Antibody design against a Microbacterium heavy metal-associated domain-containing protein

The site on this target, a heavy metal-associated domain-containing protein from Microbacterium, posed a problem of mixed charge. One helix presented arginines and a histidine, another presented aspartates among small nonpolar residues, and a loop added a tyrosine. An antibody Fv had to accommodate all of these at once. Every structure and outcome here was computed, not measured.

Target sequence: MTALRTQRRPNEAMKVEAMKGEAMNEQSYAVEGMTCAHCAGAVDREVRRIEGVADVRVDVAAGIVTVSSASAIADADVVAAVDDAGYTVVSGR

Starting Fv: VH: QVQLKESGPGLVAPSQSLSITCTVSGFSLTSYHVNWIRQPPGKGLEWLGMIRRIGSSAYNSALKSRLSITKDNSKSQVFLKMNSLQTDDTARYYCARLSGVDGGRGGLDYWGQGTLVTVSA VL: DIQMTQTTSSLSASLGDRVTISCRASHDIGSYLNWYQQKPDGTLKLLIYYASNLQSGVPSRFSGSGSGTDYSLTISNLEQEDVATYFCQQYDSYPYTFGGGTKLEIK

Predicted starting complex, target first:
Amino acid sequence: MTALRTQRRPNEAMKVEAMKGEAMNEQSYAVEGMTCAHCAGAVDREVRRIEGVADVRVDVAAGIVTVSSASAIADADVVAAVDDAGYTVVSGR
Amino acid sequence: QVQLKESGPGLVAPSQSLSITCTVSGFSLTSYHVNWIRQPPGKGLEWLGMIRRIGSSAYNSALKSRLSITKDNSKSQVFLKMNSLQTDDTARYYCARLSGVDGGRGGLDYWGQGTLVTVSA
Amino acid sequence: DIQMTQTTSSLSASLGDRVTISCRASHDIGSYLNWYQQKPDGTLKLLIYYASNLQSGVPSRFSGSGSGTDYSLTISNLEQEDVATYFCQQYDSYPYTFGGGTKLEIK
């Protein structure tokens, strides 16, 4: 079954009717400790395993992880995934 | 020096709850994840879940509805609670530390000796 | 759930032999695979992490190899202390799962 709902919100849906067909959320997080090339792979892998995540982009130089999804992903899930990869979220969204 | 030790009830009746304490030394619970694994007599290993260094938990979905893993960092203790025990929950229960290698490329590098829990009427 | 299969449940070999224990995953696990040794008294020890890395303090006669879905643990120059059951474990996705184990005996 279904997950929890909605209806488009904000922003989201941005209003909904504005971007309705492809309304993807993007959430960005500052991540401390990513100092090497395999860091991006590890973080991508852990975050991508969260249910509902459609895509992950990791900018190692900037220390930013961006998560794309149809519905908002709980910040705590991203924090835990990044922690599992060995790194630390220091700020989000 | 790194040590983990489980302490549990030994014998528990069906339908009751199990509580096991893992006491750790030689490392901080704020630096390492701790995992719980069980092994029924004569059988293989089953991962139950873990508590992360940051305090959140992950669970084996097959057991999630009746399983709780928590910790007290200041006492160096991790707690496993499992409700609604059945006889097939009879197993040796282990706690183990997840190593902190970069990029999540670690393993369970230190294990407790395990504690046998028998569920019997 | 990712199923981990160790098709050989029991293996008998002589001192000094070289043995290879196989482990197969139902899905590509990206080398997120560990090997553990369980002695007859139940004591568990990490041998190999991330498919091929030797854990500190483990004798160099142990080695791991493989990728994708197929992995192996090799023990060269078997010693009496190697009598144990060996488990592979994937940690690519939750729940983490173990192979059924391969019991090694010295004949």

H: and L: mark the binder's heavy and light chains, and residues without a prefix are the target's. Numbering is sequential along each chain. Each design was built on the incumbent, the best design so far, and its replacements were dropped unless it became the new incumbent.

1. H:D102W replaced an aspartate that hydrogen-bonded to His38 and Tyr87, and L:D92I one that formed a salt bridge with Arg45 and a backbone hydrogen bond to Arg49. The predicted call: far worse. No reliable pose emerged. Added bulk or lost polar pairing could have been responsible.

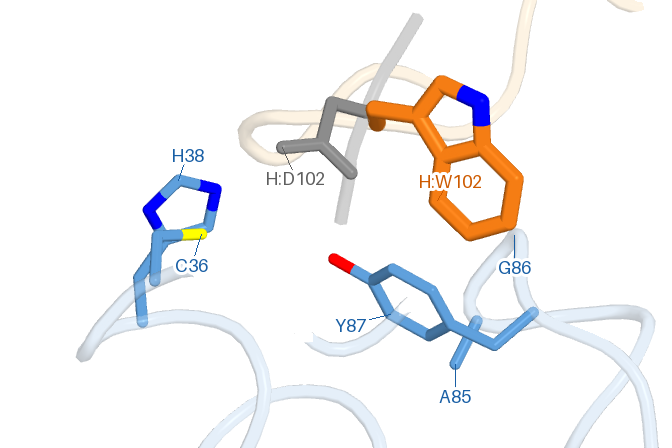
H:D102W overlaid on the earlier pose near His38 and Tyr87, with the old side chain gray, the new one orange and target residues blue. Dashes in these pictures mark polar contacts in a single prediction; some don't hold up in repeat predictions, and the text doesn't count them.

2. H:R52K changed an arginine that lay against Ala80 and paired with Asp84, while L:D92Q neutralized the partner of Arg45. Carrying both, the modelled complex appeared far less stable than the incumbent. The binder could not be placed with confidence. Lysine may have lacked arginine's reach and hydrogen-bonding geometry, or glutamine may have been a poor substitute for a carboxylate.

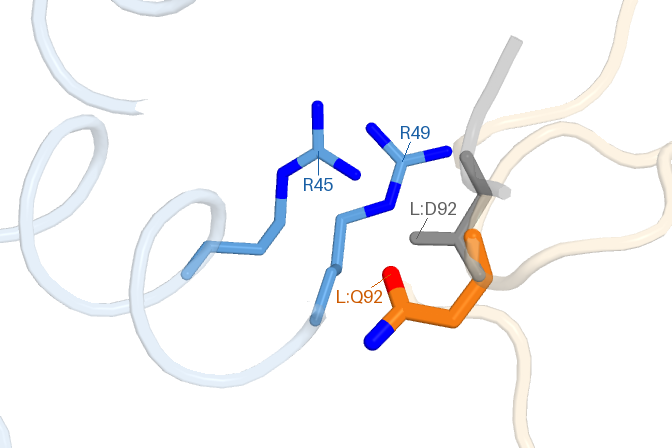
L:D92Q with Arg45 and Arg49.

3. H:G103P and H:G104D replaced glycines whose backbones hydrogen-bonded to the backbone of Ala85. Once they were in place, the binder was predicted to bind more loosely. In a shifted pose, H:Pro103 lay against Cys39, Ala42 and Tyr87, H:Asp104 hydrogen-bonded to His38, and H:Asp102 lost its bond to Tyr87. The new contacts apparently did not repay the lost backbone pairing.

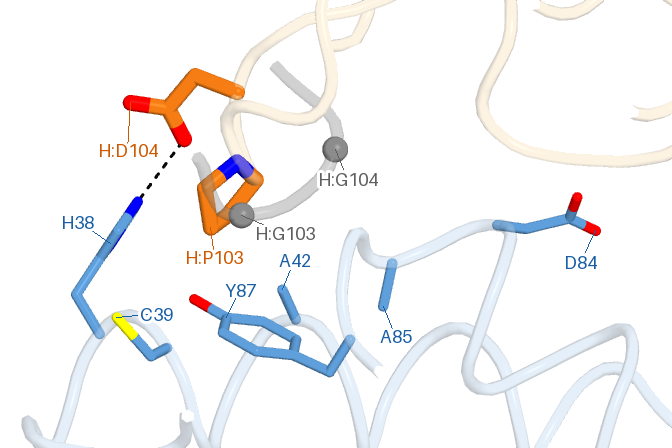
H:G103P and H:G104D with His38, Cys39, Ala42, Ala85 and Tyr87.

4. H:A58K changed a residue with no lasting target contact, and L:Y94S removed a tyrosine that hydrogen-bonded to Asp84. The predicted call: better, making this the new incumbent. H:Lys58 formed a salt bridge with Asp84, while L:Ser94 made no regular contact. The pose shifted, L:Asp92 gained a salt bridge with Arg49, and H:His33 lost its bond to Asp84. Trading neutral hydrogen bonds for charge pairs probably helped, though neither replacement was tested alone.

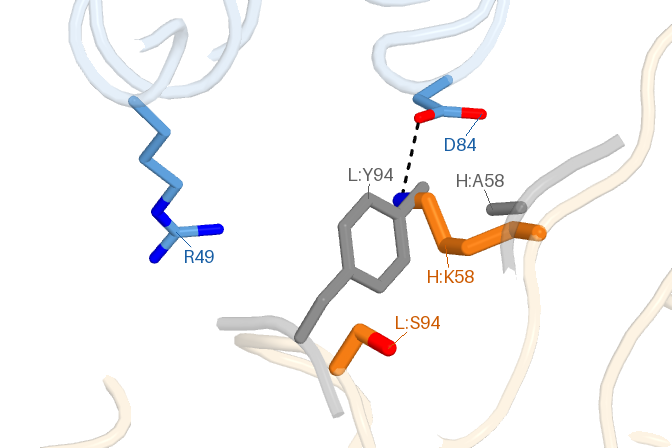
L:Y94S and H:A58K with Arg49 and Asp84.

5. H:V101H altered a valine without a regular target partner, and H:R105P an arginine that touched and hydrogen-bonded to His38. With this pair, the computed complex appeared much less stable than the incumbent. Its geometry was uncertain. Proline may have distorted the third heavy-chain loop, although the new histidine could also have contributed.

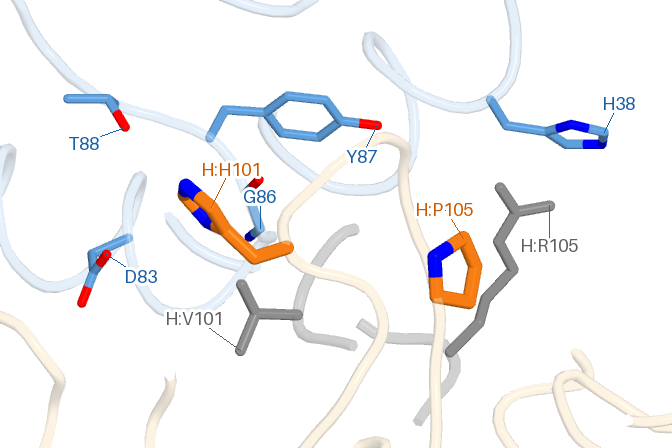
H:V101H and H:R105P with His38, Asp83 and Tyr87.

6. H:R52K again changed the arginine at Ala80 and Asp84, now alongside L:D92N at the aspartate bridging Arg45 and Arg49. Once both were made, the binder was expected to bind far more loosely. No dependable pose was found. Asparagine kept aspartate's size without its charge, which suggested that the charge mattered, but the lysine could equally have explained the loss.

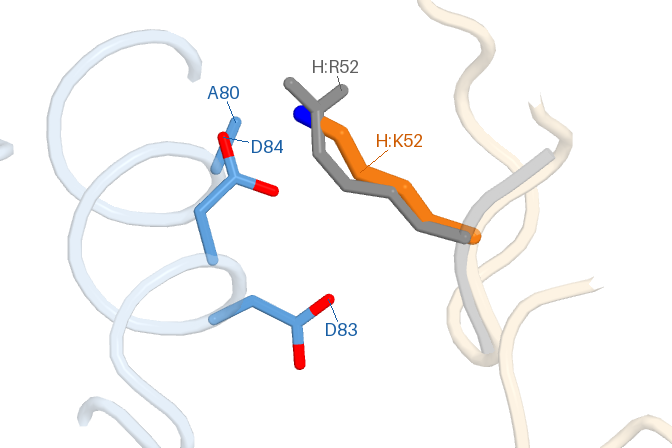
H:R52K overlaid on the earlier pose near Ala80, Asp83 and Asp84.

7. L:D92G removed the carboxylate paired with Arg45 and Arg49, and L:S93L replaced a serine that only grazed Arg49. The computed call: worse. L:Gly92 kept the backbone hydrogen bond to Arg49, and L:Leu93 rested against the same arginine. Nonpolar contact seemingly could not make up for the missing salt bridges.

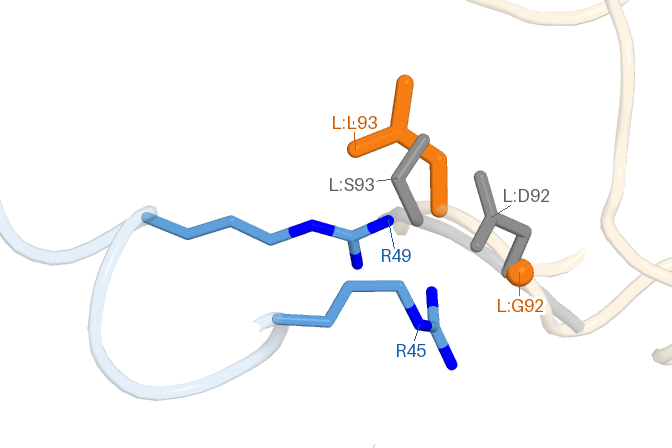
L:D92G and L:S93L with Arg45 and Arg49.

8. H:G104A added a methyl group to a glycine bonded to the Ala85 backbone, and L:Y50N replaced a tyrosine that brushed His38. Carrying these, the modelled complex appeared less stable than the incumbent. Neither new residue held a contact. H:Gly103 also lost its bond to Ala85 and H:Arg105 its packing against His38, though H:Ile54 reached Ala80. Even a methyl group may have disturbed the loop's fit.

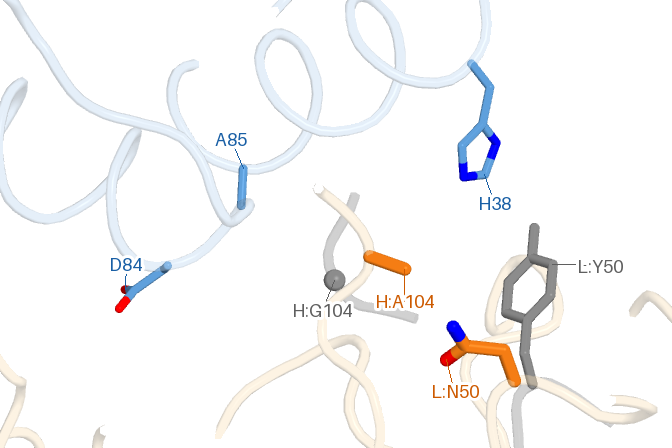
H:G104A and L:Y50N with His38, Asp84 and Ala85.

9. H:V101D put an acid at a position with no persistent contact, and H:R105V removed the arginine engaging His38. With both installed, the binder was predicted to hold the target more loosely. Neither new side chain engaged it consistently. Losing the His38 interaction was a plausible cost, as was bringing negative charge toward the acidic helix.

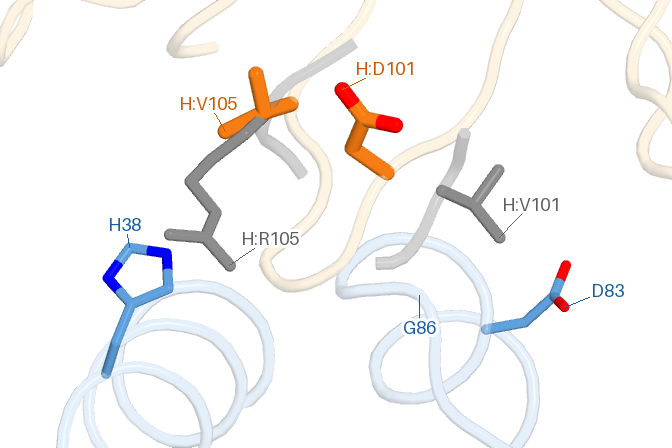
H:R105V and H:V101D with His38, Asp83 and Gly86.

10. L:Y50L changed the tyrosine at the edge of His38, and L:D92R reversed the charge facing Arg45 and Arg49. The predicted call: far worse. No trustworthy pose was obtained, but repulsion between the new arginine and the target's arginines was a likely cause.

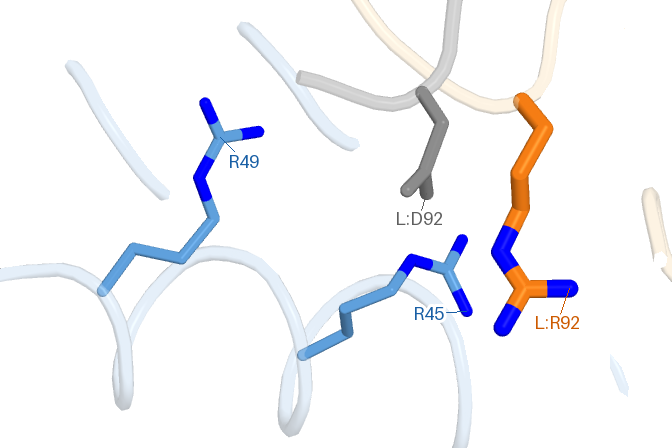
L:D92R with Arg45 and Arg49.

11. H:K58Y removed a salt bridge to Asp84, and H:G103T replaced a glycine whose backbone hydrogen-bonded to His38, Ala85 and Tyr87. Carrying the two, the computed complex appeared far less stable than the incumbent. Its contacts could not be assigned reliably. The lost charge, a branched side chain in a close-fitting loop, or both may have been responsible.

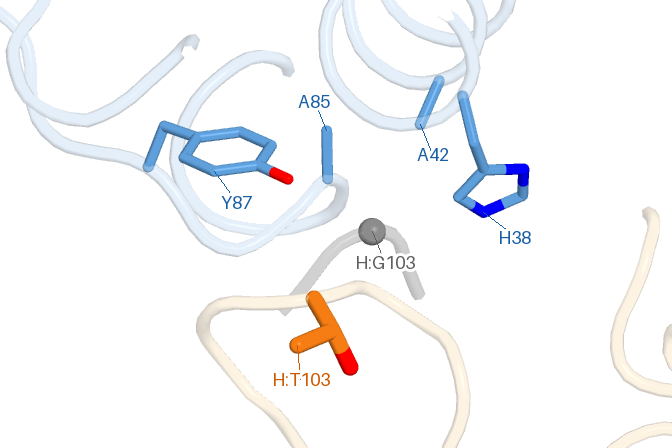
H:G103T overlaid on the earlier pose near His38, Ala42, Ala85 and Tyr87.

12. H:G103M changed the same glycine, and L:Y32L replaced a tyrosine that hydrogen-bonded to His38 and leaned on Arg45. Once these were introduced, predicted binding was far looser. The binder's placement was uncertain. Methionine may have crowded the backbone's approach to Ala85, though its effect could not be separated from the leucine's.

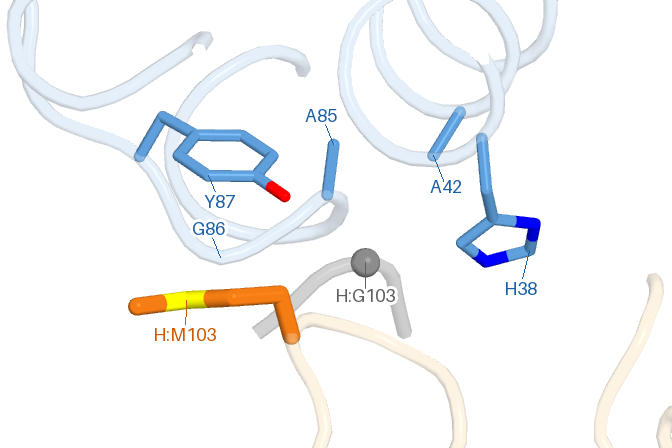
H:G103M overlaid on the earlier pose near His38, Ala42, Ala85 and Tyr87.

13. L:Y32R replaced the tyrosine at His38 and Arg45, and L:D92T the aspartate paired with Arg45 and Arg49. The computed call: far worse. The pose shifted, with L:Arg32 touching Ala76 and pairing with Asp77 while L:Thr92 held no contact. H:Arg53 lost its packing against Asp83, and H:Gly103 its bond to Ala85. A more positive light chain probably suited the target's arginines poorly.

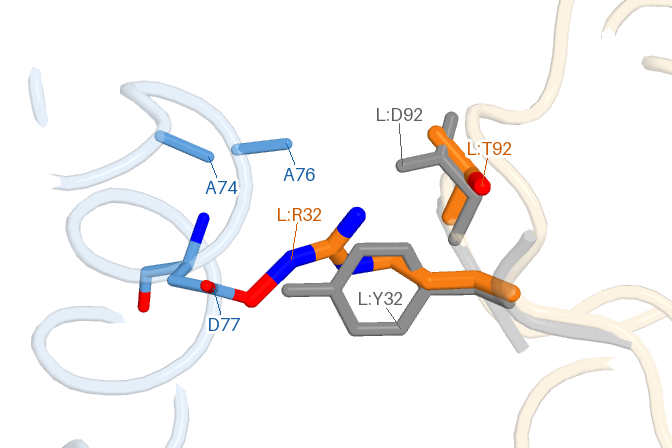
L:Y32R and L:D92T near Ala74, Ala76 and Asp77, with the old binder overlaid on the new pose.

14. H:R53K changed an arginine that packed against and paired with Asp83, and H:D102I an aspartate resting on Tyr87. With both, the modelled complex appeared less stable than the incumbent. Yet the new residues kept those interactions, and H:His33 gained a hydrogen bond to Asp83. The contacts did not explain the result.

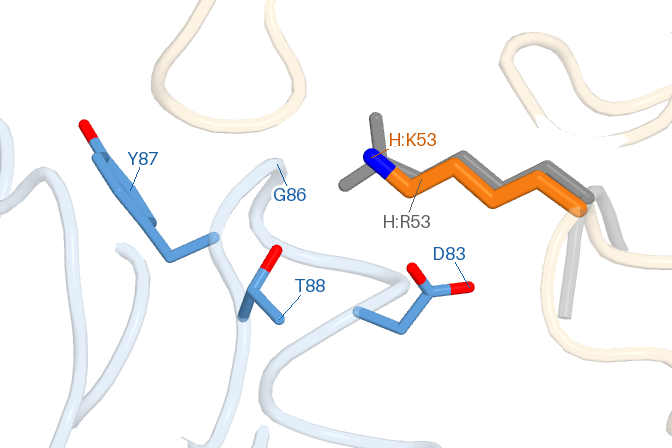
H:R53K with Asp83, Gly86, Tyr87 and Thr88.

15. H:V101L enlarged the valine that lacked a regular partner, and L:S93D changed the serine grazing Arg49. Once both were in place, the binder was predicted to bind more tightly, and this design became the incumbent. L:Asp93 lay against Arg49 and formed a salt bridge with it, while H:Leu101 lightly touched Asp83 through Gly86. The added charge pair was a likely reason, although leucine may have contributed.

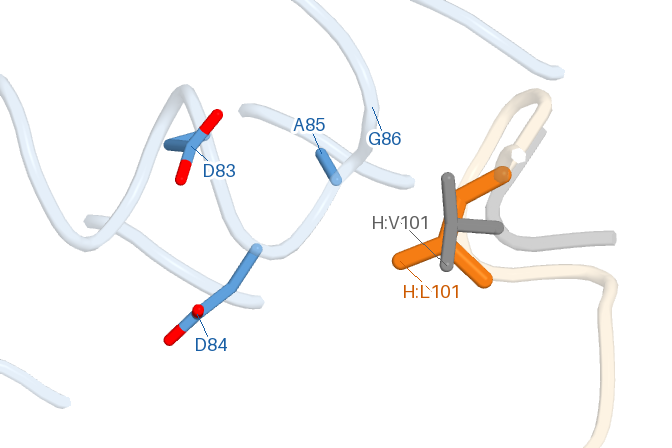
H:V101L with Asp83, Asp84, Ala85 and Gly86.

16. H:G103K replaced the glycine bonded to His38, Ala85 and Tyr87, and H:R105F the arginine lying against His38. The predicted call: far worse. H:Phe105 still touched His38, while H:Lys103 touched Ala85 and paired with Glu46 but sat near Arg49. H:Gly104 lost its bond to Ala85, and L:Tyr32 its bonds to His38 and Arg45. Lost hydrogen bonds and charge repulsion probably outweighed the new salt bridge.

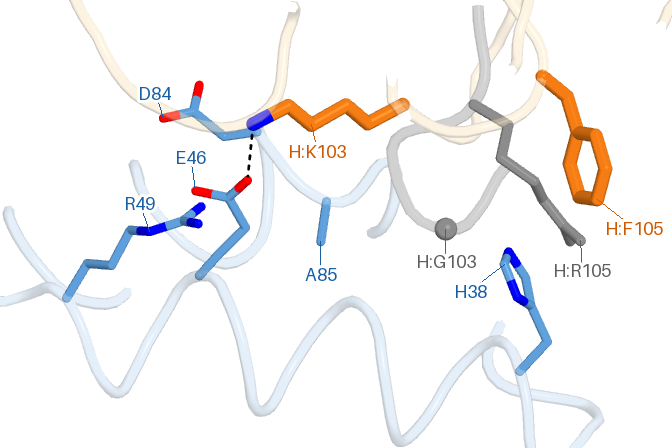
H:G103K and H:R105F near His38, Glu46, Arg49 and Ala85, with the old binder overlaid on the new pose.

17. H:L101F enlarged the leucine skimming Asp83 through Gly86, and L:Y32I removed a tyrosine that hydrogen-bonded to His38 and Arg45. Carrying both, the computed complex appeared about as stable as the incumbent, which was retained. H:Phe101 made only light contact, L:Ile32 held none, and H:Gly104 lost its bond to Ala85. New His38 contacts, from the H:Asp102 backbone and from L:Tyr50, may have compensated.

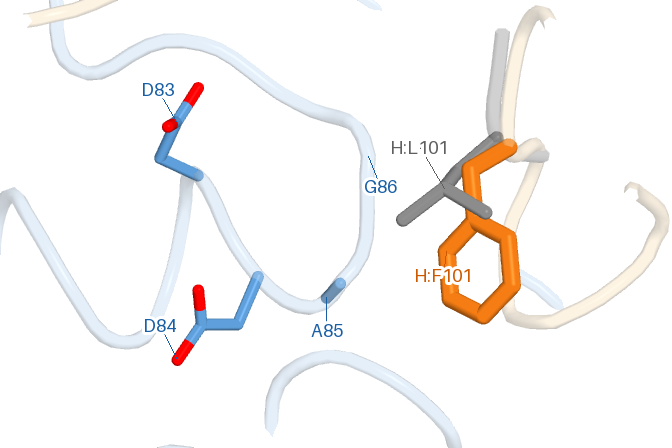
H:L101F with Asp83, Asp84, Ala85 and Gly86.

Design 15 was the best overall and was predicted to be far better than the start, with a confidently modelled interface. It carried H:A58K, H:V101L, L:S93D and L:Y94S.

Final Fv: VH: QVQLKESGPGLVAPSQSLSITCTVSGFSLTSYHVNWIRQPPGKGLEWLGMIRRIGSSKYNSALKSRLSITKDNSKSQVFLKMNSLQTDDTARYYCARLSGLDGGRGGLDYWGQGTLVTVSA VL: DIQMTQTTSSLSASLGDRVTISCRASHDIGSYLNWYQQKPDGTLKLLIYYASNLQSGVPSRFSGSGSGTDYSLTISNLEQEDVATYFCQQYDDSPYTFGGGTKLEIK

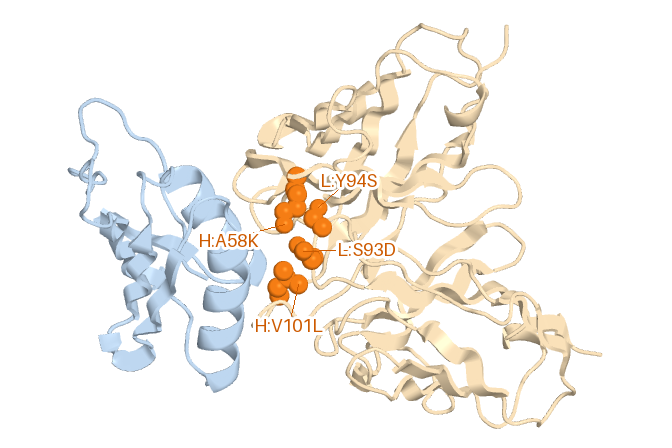
The whole final complex, with the target pale blue, the binder pale orange and side chains that differ from the start as orange spheres.

Because replacements always came in pairs, the preferences of single positions remained inferences. Overall, the predictions favored meeting each charged patch with its opposite. On the acidic helix, this meant H:Arg52 and H:Lys58 at Asp84 and H:Arg53 at Asp83, with nonpolar H:Ile54 against Val79. On the basic patch, it meant carboxylates: L:Asp92 at Arg45 and Arg49, and L:Asp93 at Arg49.

In the third heavy-chain loop, the predictions favored H:Gly103 and H:Gly104, whose backbones bonded to Ala85, flanked by H:Asp102 at Tyr87 and H:Arg105 at His38. H:Leu101 and L:Tyr32 allowed more latitude, at least for phenylalanine and isoleucine together. The predictions argued against adding side chains to either glycine, swapping H:Arg52 or H:Arg53 for lysine, and neutralizing or reversing the charge of L:Asp92.